# Mutating a minibinder against a glutathione-dependent peroxiredoxin

The target, a glutathione-dependent peroxiredoxin from Roseobacteraceae (possibly one domain of it): MAIEVGERLPEGTLLRRADGRNEEVPTRDLFANRRVVLFGVPGAFTGTCSTAHVPSYMRVMAPLAARGVDEVVCVSVNDPWVMQAWGESTGATMAGITLLADPSGDWVEALGQSFTYAPSGFYGRCRRFSALVEDGVVRIWHEELGAGVCEATAGEAMLAAMA

The starting minibinder, 89 residues long: MDYEEEAKKFYEQYKDELAKLNDELLKEVGGDAEKYVDAVLEGMEKARNLKRASSFVIGAALIALVEQGKMSREEAEKKLERLKDIVSR

Predicted complex (target, then binder):
Amino acid sequence: MAIEVGERLPEGTLLRRADGRNEEVPTRDLFANRRVVLFGVPGAFTGTCSTAHVPSYMRVMAPLAARGVDEVVCVSVNDPWVMQAWGESTGATMAGITLLADPSGDWVEALGQSFTYAPSGFYGRCRRFSALVEDGVVRIWHEELGAGVCEATAGEAMLAAMA
Amino acid sequence: MDYEEEAKKFYEQYKDELAKLNDELLKEVGGDAEKYVDAVLEGMEKARNLKRASSFVIGAALIALVEQGKMSREEAEKKLERLKDIVSR
Repeated sequence: MAIEVGERLPEGTLLRRADGRNEEVPTRDLFANRRVVLFGVPGAFTGTCSTAHVPSYMRVMAPLAARGVDEVVCVSVNDPWVMQAWGESTGATMAGITLLADPSGDWVEALGQSFTYAPSGFYGRCRRFSALVEDGVVRIWHEELGAGVCEATAGEAMLAAMA
Repeated sequence: MDYEEEAKKFYEQYKDELAKLNDELLKEVGGDAEKYVDAVLEGMEKARNLKRASSFVIGAALIALVEQGKMSREEAEKKLERLKDIVSR
């Protein structure tokens, strides 16, 4: 079932690299009592994710903060080492984007965003989406109309929808 | 690391996108670039997790404003100094 505006995000546990170890990030702790912009991508180091989606959120970090966004989170079905390296490579980490891994894909599947596309080598990956989440409840939800497109889910589109 | 150097790199890579974003945000304040930047900086002062990490991106937006002719270099330098003070606290 696809997530609808007004629904509470499913609970799960994501991973990140912190202080030389894997840190668990329970989604309840991530979203509770906070305004979070969340975006999901098919994979770290892939083209559209690296050249369009992530940079679009880097560009809007300050305006989002000014509108009361507490954190901008990128989730991907990758391991936390890959997510860390990708955050460094793109400059996303330096810009303040939190990159979280869902290595099993279980949380992404619970969101209804799991997909497989063999020609790209994507098995159980996260569809491209973006959301504004307030205290765990979805207030804005955007998805792309086509593969390889980053328009509706881009940072500028999120900022405009919040105006 | 030097946030000013990263701001320049980011500007060079995304100058067209930054200019377009500036134009959209300027509409909200009637074209007043100082008011636009001051509103963003005020919001960042109140922010929690985004405060430290946004400095080079704002630096890039300031470079774009100067190159667009919307802000003088002297004005942009004053805003950058305020930003540095905000993120150091």

The site centred on a target helix running through P55, M58, R59, M61, A62, P63, A66 and R67. Around it, the target offered nonpolar M94, A95 and L159 and acidic D70, E71 and E156. The binder met this surface with its first three helices and the loop between helices 2 and 3. All structures and changes in binding described here were predicted, not measured. Each round mutated the best design so far, called the incumbent.

## Round 1: L18->F/L25->E/G43->D

Binder L18 lay against target R59, binder L25 against target P63 and L159, and binder G43 grazed target A65 and A66. Our model estimated that the three mutations diminished binding, and they were dropped. E25 paired with target R67, but binder E28 lost its own salt bridge to that arginine, and the L159 contact disappeared. Giving up nonpolar packing merely to exchange salt bridges may have been costly, although no mutation was isolated.

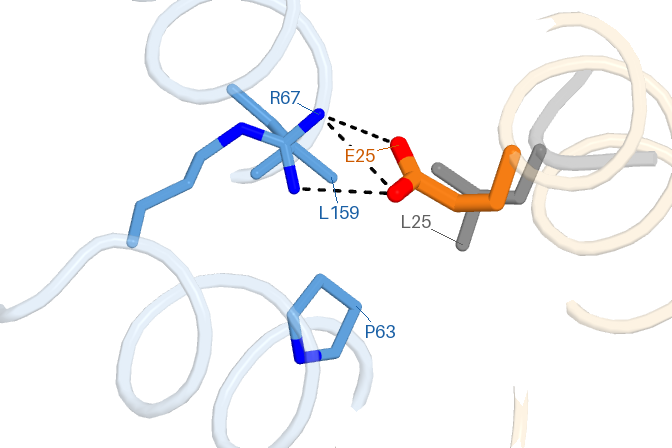
L25->E near target P63, R67 and L159, with the old side chain gray, the new one orange and target residues blue. Here and below, any dashes link polar atoms that lie close in one sampled model; some don't hold up in repeat predictions, and the text doesn't count them.

## Round 2: R52->M

Binder R52, in helix 3, had no lasting contact with the target. The predicted change in binding was an increase, and this variant became the incumbent. M52 settled against target M61, L64, A65 and V69 through V72, while binder K51 reached target G96 and T98. A flexible nonpolar chain plausibly suited this largely hydrophobic patch, though simply removing the arginine may also have helped.

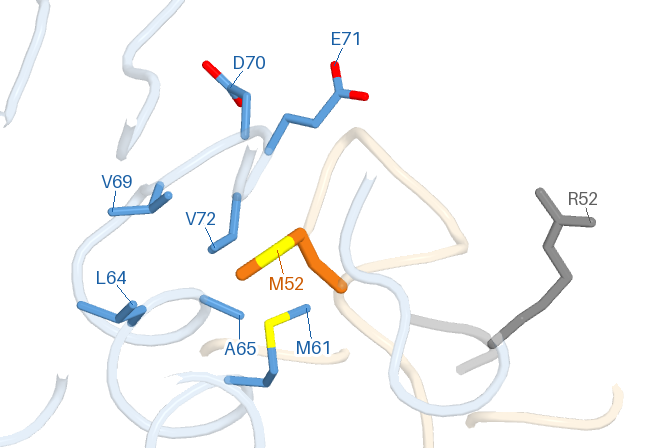
R52->M near target M61, L64, A65 and V69 through V72, with the old binder laid onto the new pose.

## Round 3: M52->N/A53->V/K78->R

Binder M52 occupied the patch around target M61, whereas binder A53 and K78 held no persistent contacts. Bearing these substitutions, the binder was predicted to bind about as strongly as before, so the incumbent stayed. N52 left the patch, K51 lost its contacts, and V53 only brushed target M61 and A95. The contacts did not explain this tolerance, which cast doubt on methionine packing as the source of the earlier gain.

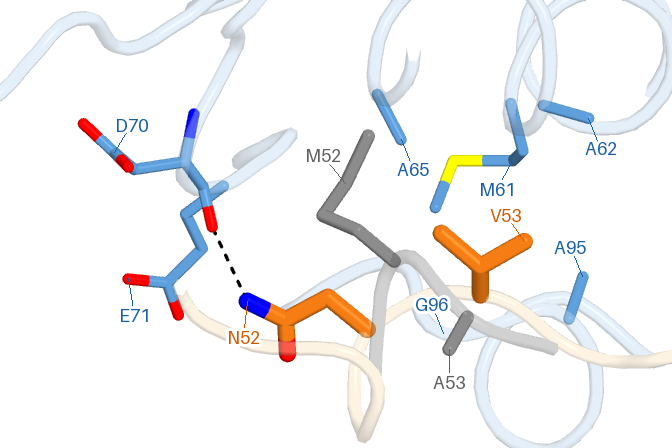
M52->N/A53->V near target M61, A65, D70, E71 and A95.

## Round 4: L18->D/L25->I/R48->K

Binder L18 touched target R59, binder L25 touched target P63 and L159, and binder R48 formed a salt bridge with target D70. The computed effect on binding was strongly negative, and the set was discarded. The variant could not be placed reliably on the target. Aspartate might seem a natural partner for R59, but the leucine may have been covering that arginine's nonpolar stem. The other mutations could also have contributed.

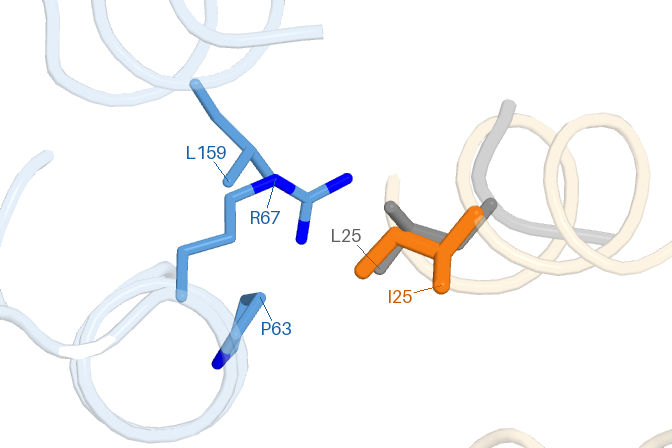
L25->I near target P63, R67 and L159.

## Round 5: E17->H/R48->H/K51->E

Binder E17 rested on target R59, and binder R48 paired with target D70. Binder K51 touched target G96, hydrogen-bonded to T98 and sat near the like-charged R16. Our model estimated that the mutations greatly diminished binding, and none was kept. H17 and E51 preserved their predecessors' packing, but H48 only skimmed target R34 and D70. Losing the salt bridge and hydrogen bond together may have outweighed any relief from repulsion.

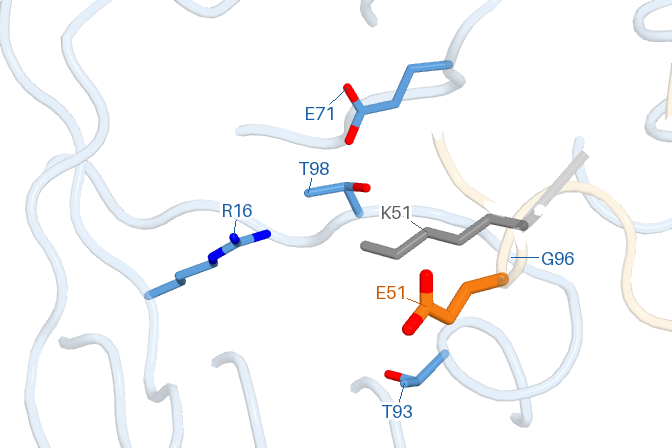
K51->E near target R16, G96 and T98.

## Round 6: S54->I

Binder S54 hydrogen-bonded to the backbone of target M94 and lay against A95. The predicted change in binding was a large decrease, leaving the incumbent in place. No dependable bound arrangement emerged. Isoleucine lacks a hydroxyl and adds branched bulk, so it probably both removed the bond and crowded a close approach to the target backbone.

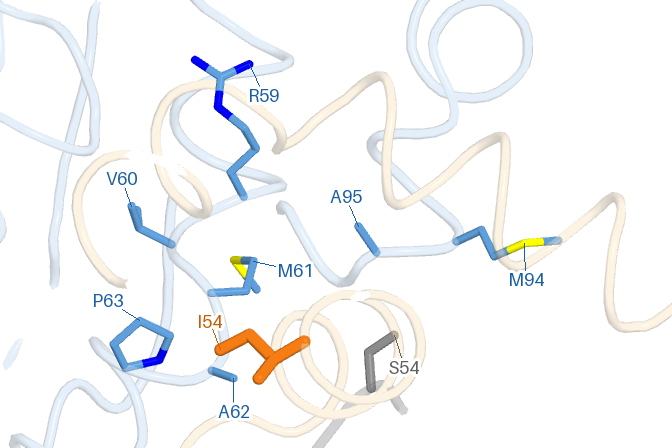
S54->I near target R59 through P63, M94 and A95, with the variant laid onto the earlier design's pose.

## Round 7: E6->L/L25->M/R48->K

Binder E6 lay against target M94, binder L25 against target P63 and L159, and binder R48 bridged to target D70. Bearing these substitutions, the binder was expected to bind more strongly, and all three were carried forward.

L6 gave target M94 a nonpolar partner, and M25 kept the leucine's contacts while reaching target R67. K48 lost the salt bridge, suggesting that it was dispensable. Elsewhere, binder Y14, L21 and Y36 gained contacts with target R59, E156 and A66, respectively, while binder N49 and K51 lost some. Better hydrophobic packing along helix 1 was a plausible cause, but no single mutation could be credited.

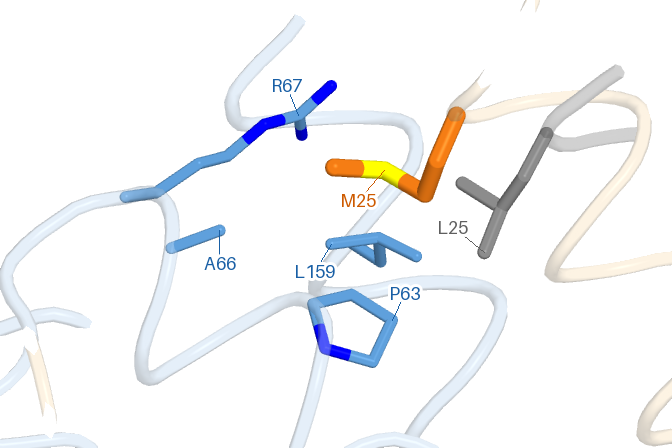
L25->M near target P63, A66, R67 and L159.

## Round 8: M1->V/Y3->I/F10->I

Binder M1 had no stable partner, binder Y3 touched target M94, and binder F10 lay across target M58 and R59. The modelled effect on binding was strongly negative, and the incumbent stood. The variant's position on the target was uncertain. Isoleucines may have failed to cover the surfaces that the two aromatic rings had spanned.

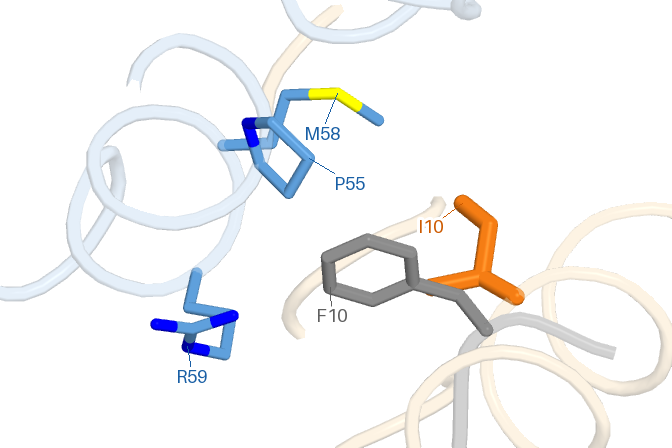
F10->I near target P55, M58 and R59.

## Round 9: L21->I

Binder L21, in helix 1, contacted target R59, V60 and E156. Our model estimated that the mutation left binding essentially unchanged, and it was not adopted. I21 kept those partners and added target P63. The position apparently accepted either branching pattern in a nonpolar side chain of this size.

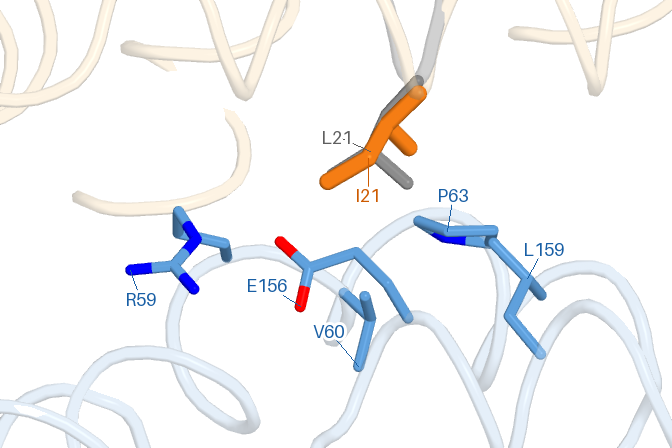
L21->I near target R59, V60, P63 and E156.

## Round 10: E24->M/A39->M/V57->L

Binder E24 made no regular contact, binder A39 touched target A66, and binder V57 sat against target M61 and A95. The computed change in binding was a large decrease, and the set was rejected. M24 reached target L159 and L57 added target M58, but M39 scarcely met target A66. Binder L21, M25 and Y36 lost their respective contacts with target E156, R67 and A66, suggesting that added bulk had shifted the binder.

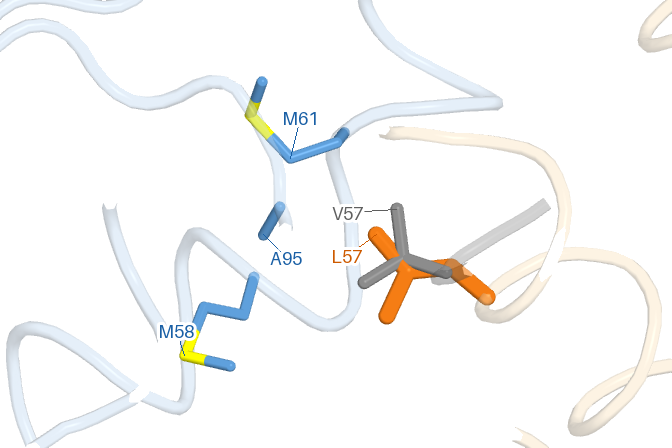
V57->L near target M58, M61 and A95.

## Round 11: V57->L

Here binder V57, in helix 3 against target M61 and A95, was mutated alone. Bearing leucine, the binder was predicted to bind far less strongly, so valine stayed. L57 again reached target M58, and the same contacts of binder L21, M25 and Y36 vanished. This mutation therefore sufficed for a large predicted loss, perhaps because one extra carbon wedged the surfaces apart.

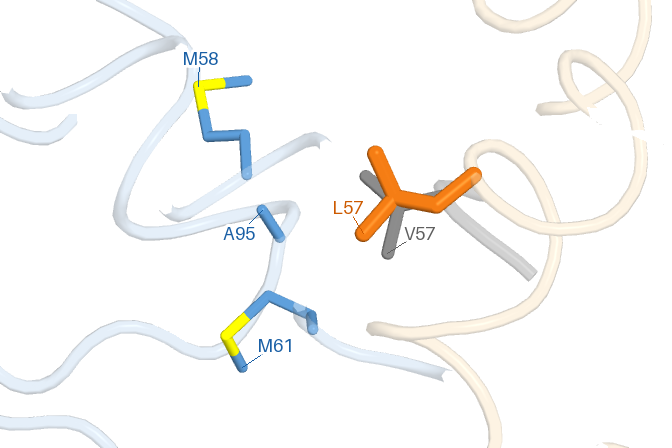
V57->L alone, near target M58, M61 and A95.

## Round 12: L6->F/V40->F/K48->Q

Binder L6 touched target M94, binder V40 touched target A62, and binder K48 grazed target R34 and D70. The predicted effect on binding was strongly negative, and the incumbent remained. F6 added target M58 and G91, F40 added target P63, and Q48 found no firm partner. Meanwhile, binder M25 lost target P63 and R67, and binder L21 lost target E156. The ring at 40 may have displaced M25, though it was not tested alone.

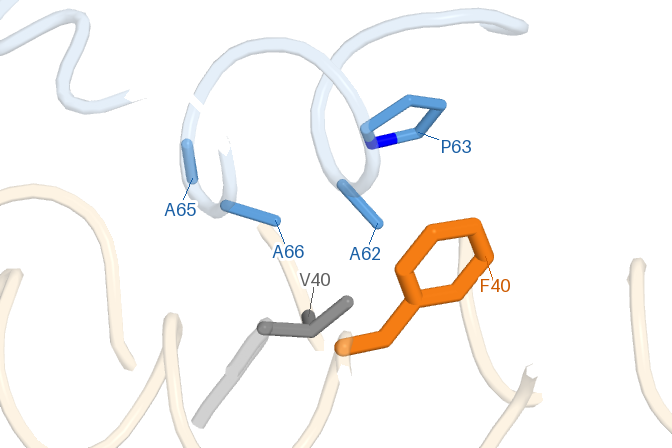
V40->F near target A62, P63, A65 and A66.

## Round 13: N49->E

Binder N49, in the loop, lay against target E71 and hydrogen-bonded to it. Our model estimated that the mutation sharply diminished binding, and it was dropped. E49 lost that bond and placed a negative charge near target D70, while several helix 1 contacts disappeared. Repulsion from this acidic edge of the site was the likely reason.

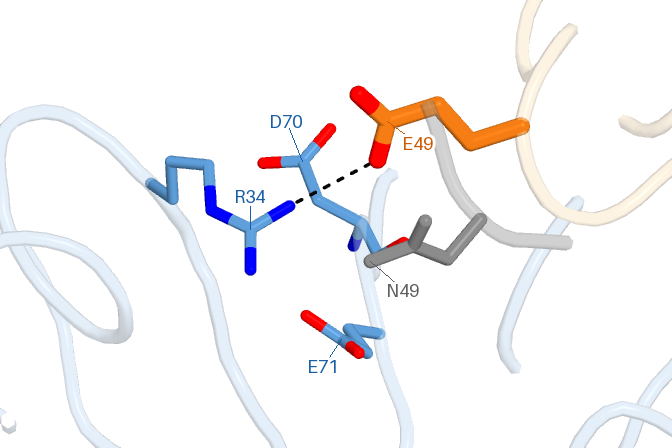
N49->E near target R34, D70 and E71.

## Round 14: A47->S

Binder A47, in the same loop, rested against target D70. The predicted change in binding was negligible, and alanine was retained. S47 kept the contact and added a hydrogen bond to the backbone of target D70. That bond may only have repaid the cost of taking the polar groups away from water.

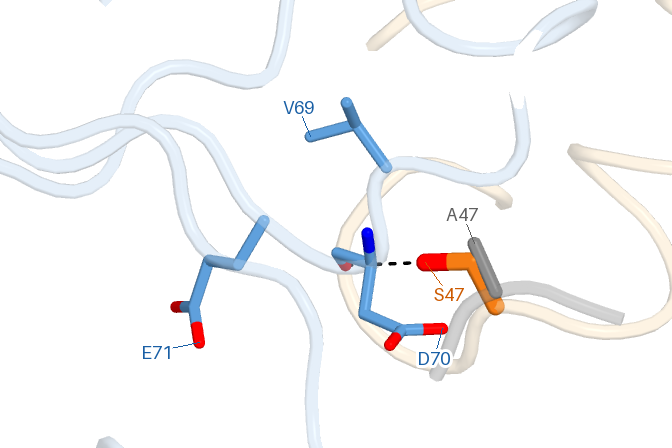
A47->S near target V69, D70 and E71.

## Round 15: F10->I/E17->L/Y36->A

Binder F10 covered target M58 and R59, binder E17 also touched R59, and binder Y36 met target A66. Bearing these substitutions, the binder was expected to bind much less strongly, and none was kept. No trustworthy complex was obtained. Both variants containing F10->I thus fared badly, consistent with a need for the ring, but each had also lost a contacting tyrosine.

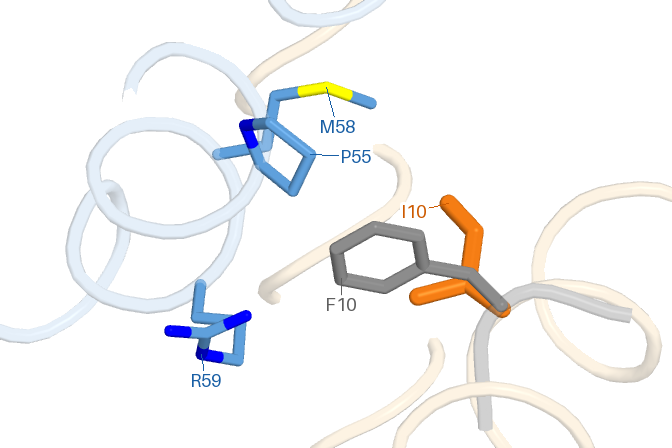
F10->I near target P55, M58 and R59, with the variant laid onto the earlier design's pose.

## Round 16: V57->W

Binder V57, against target M61 and A95, was replaced with tryptophan. The modelled effect on binding was strongly negative, and valine again stayed. W57 added target M58 and A62, yet binder L21, M25 and Y36 lost the same contacts as with leucine. The repetition suggested a size limit, with local gains made at the expense of the wider fit.

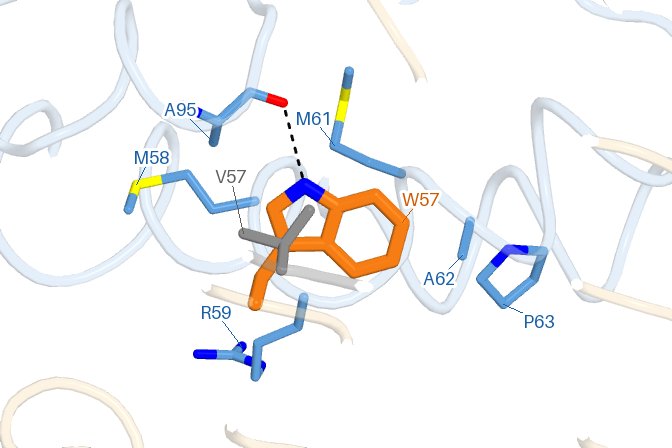
V57->W near target M58, M61, A62 and A95.

## Round 17: Q13->E/L50->P/A53->V

Binder Q13 had no sustained contact, binder L50 lay against target M61, A65, D70 and E71, and binder A53 skimmed target T93 through G96. Our model estimated that binding hardly changed, and the incumbent was kept. Neither E13 nor P50 engaged the target, V53 touched it only lightly, and binder V57 lost target M61. The contacts did not explain why these losses cost so little.

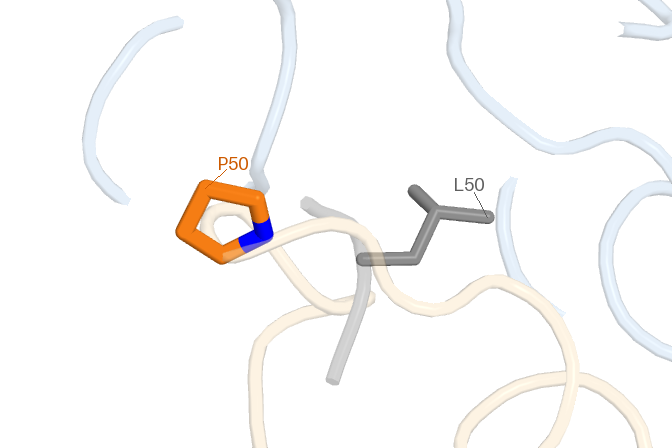
L50->P, with the old binder laid onto the new pose and no target residue near enough to draw.

## The final design and what the target wants

The best design was the incumbent from round 7, carrying E6->L/L25->M/R48->K/R52->M. It was predicted to bind far better than the start, and its interface was modelled with confidence. M52 was no longer among its steady contacts, so that residue's role remained uncertain.

The final sequence: MDYEELAKKFYEQYKDELAKLNDEMLKEVGGDAEKYVDAVLEGMEKAKNLKMASSFVIGAALIALVEQGKMSREEAEKKLERLKDIVSR

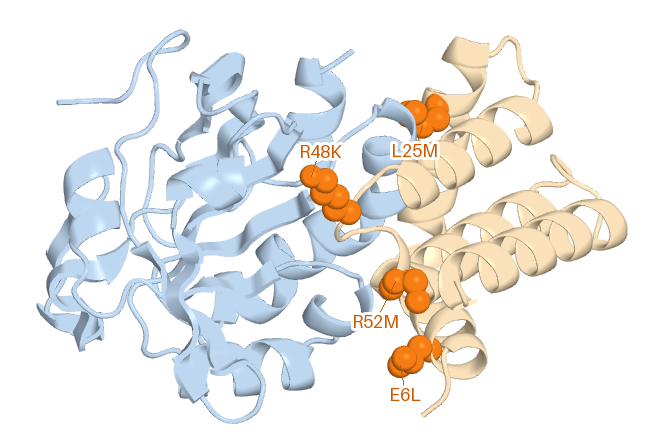
The final complex, with the target pale blue, the binder pale orange and side chains differing from the start as orange spheres.

The predictions favored a largely nonpolar face on binder helix 1: Y3 and leucine at 6 against target M94, an aromatic ring at 10 over target M58 and R59, leucine or isoleucine at 21, and methionine at 25 against target P63, R67 and L159. Binder Y14, E17 and L18 surrounded target R59, and binder E28 paired with target R67. Most of these preferences rested on grouped mutations or on contacts alone.

Single mutations gave firmer guidance. The predictions favored compact valine at binder 57 against target M61 and A95, serine over isoleucine at binder 54, and a neutral hydrogen-bonding residue at binder 49 beside target E71. They disfavored bulk at 54 and 57 and negative charge at 49, and less certainly a ring at 40 or acids at 18 and 25. Above all, they argued against enlarging a side chain when its new contacts came at the cost of packing elsewhere.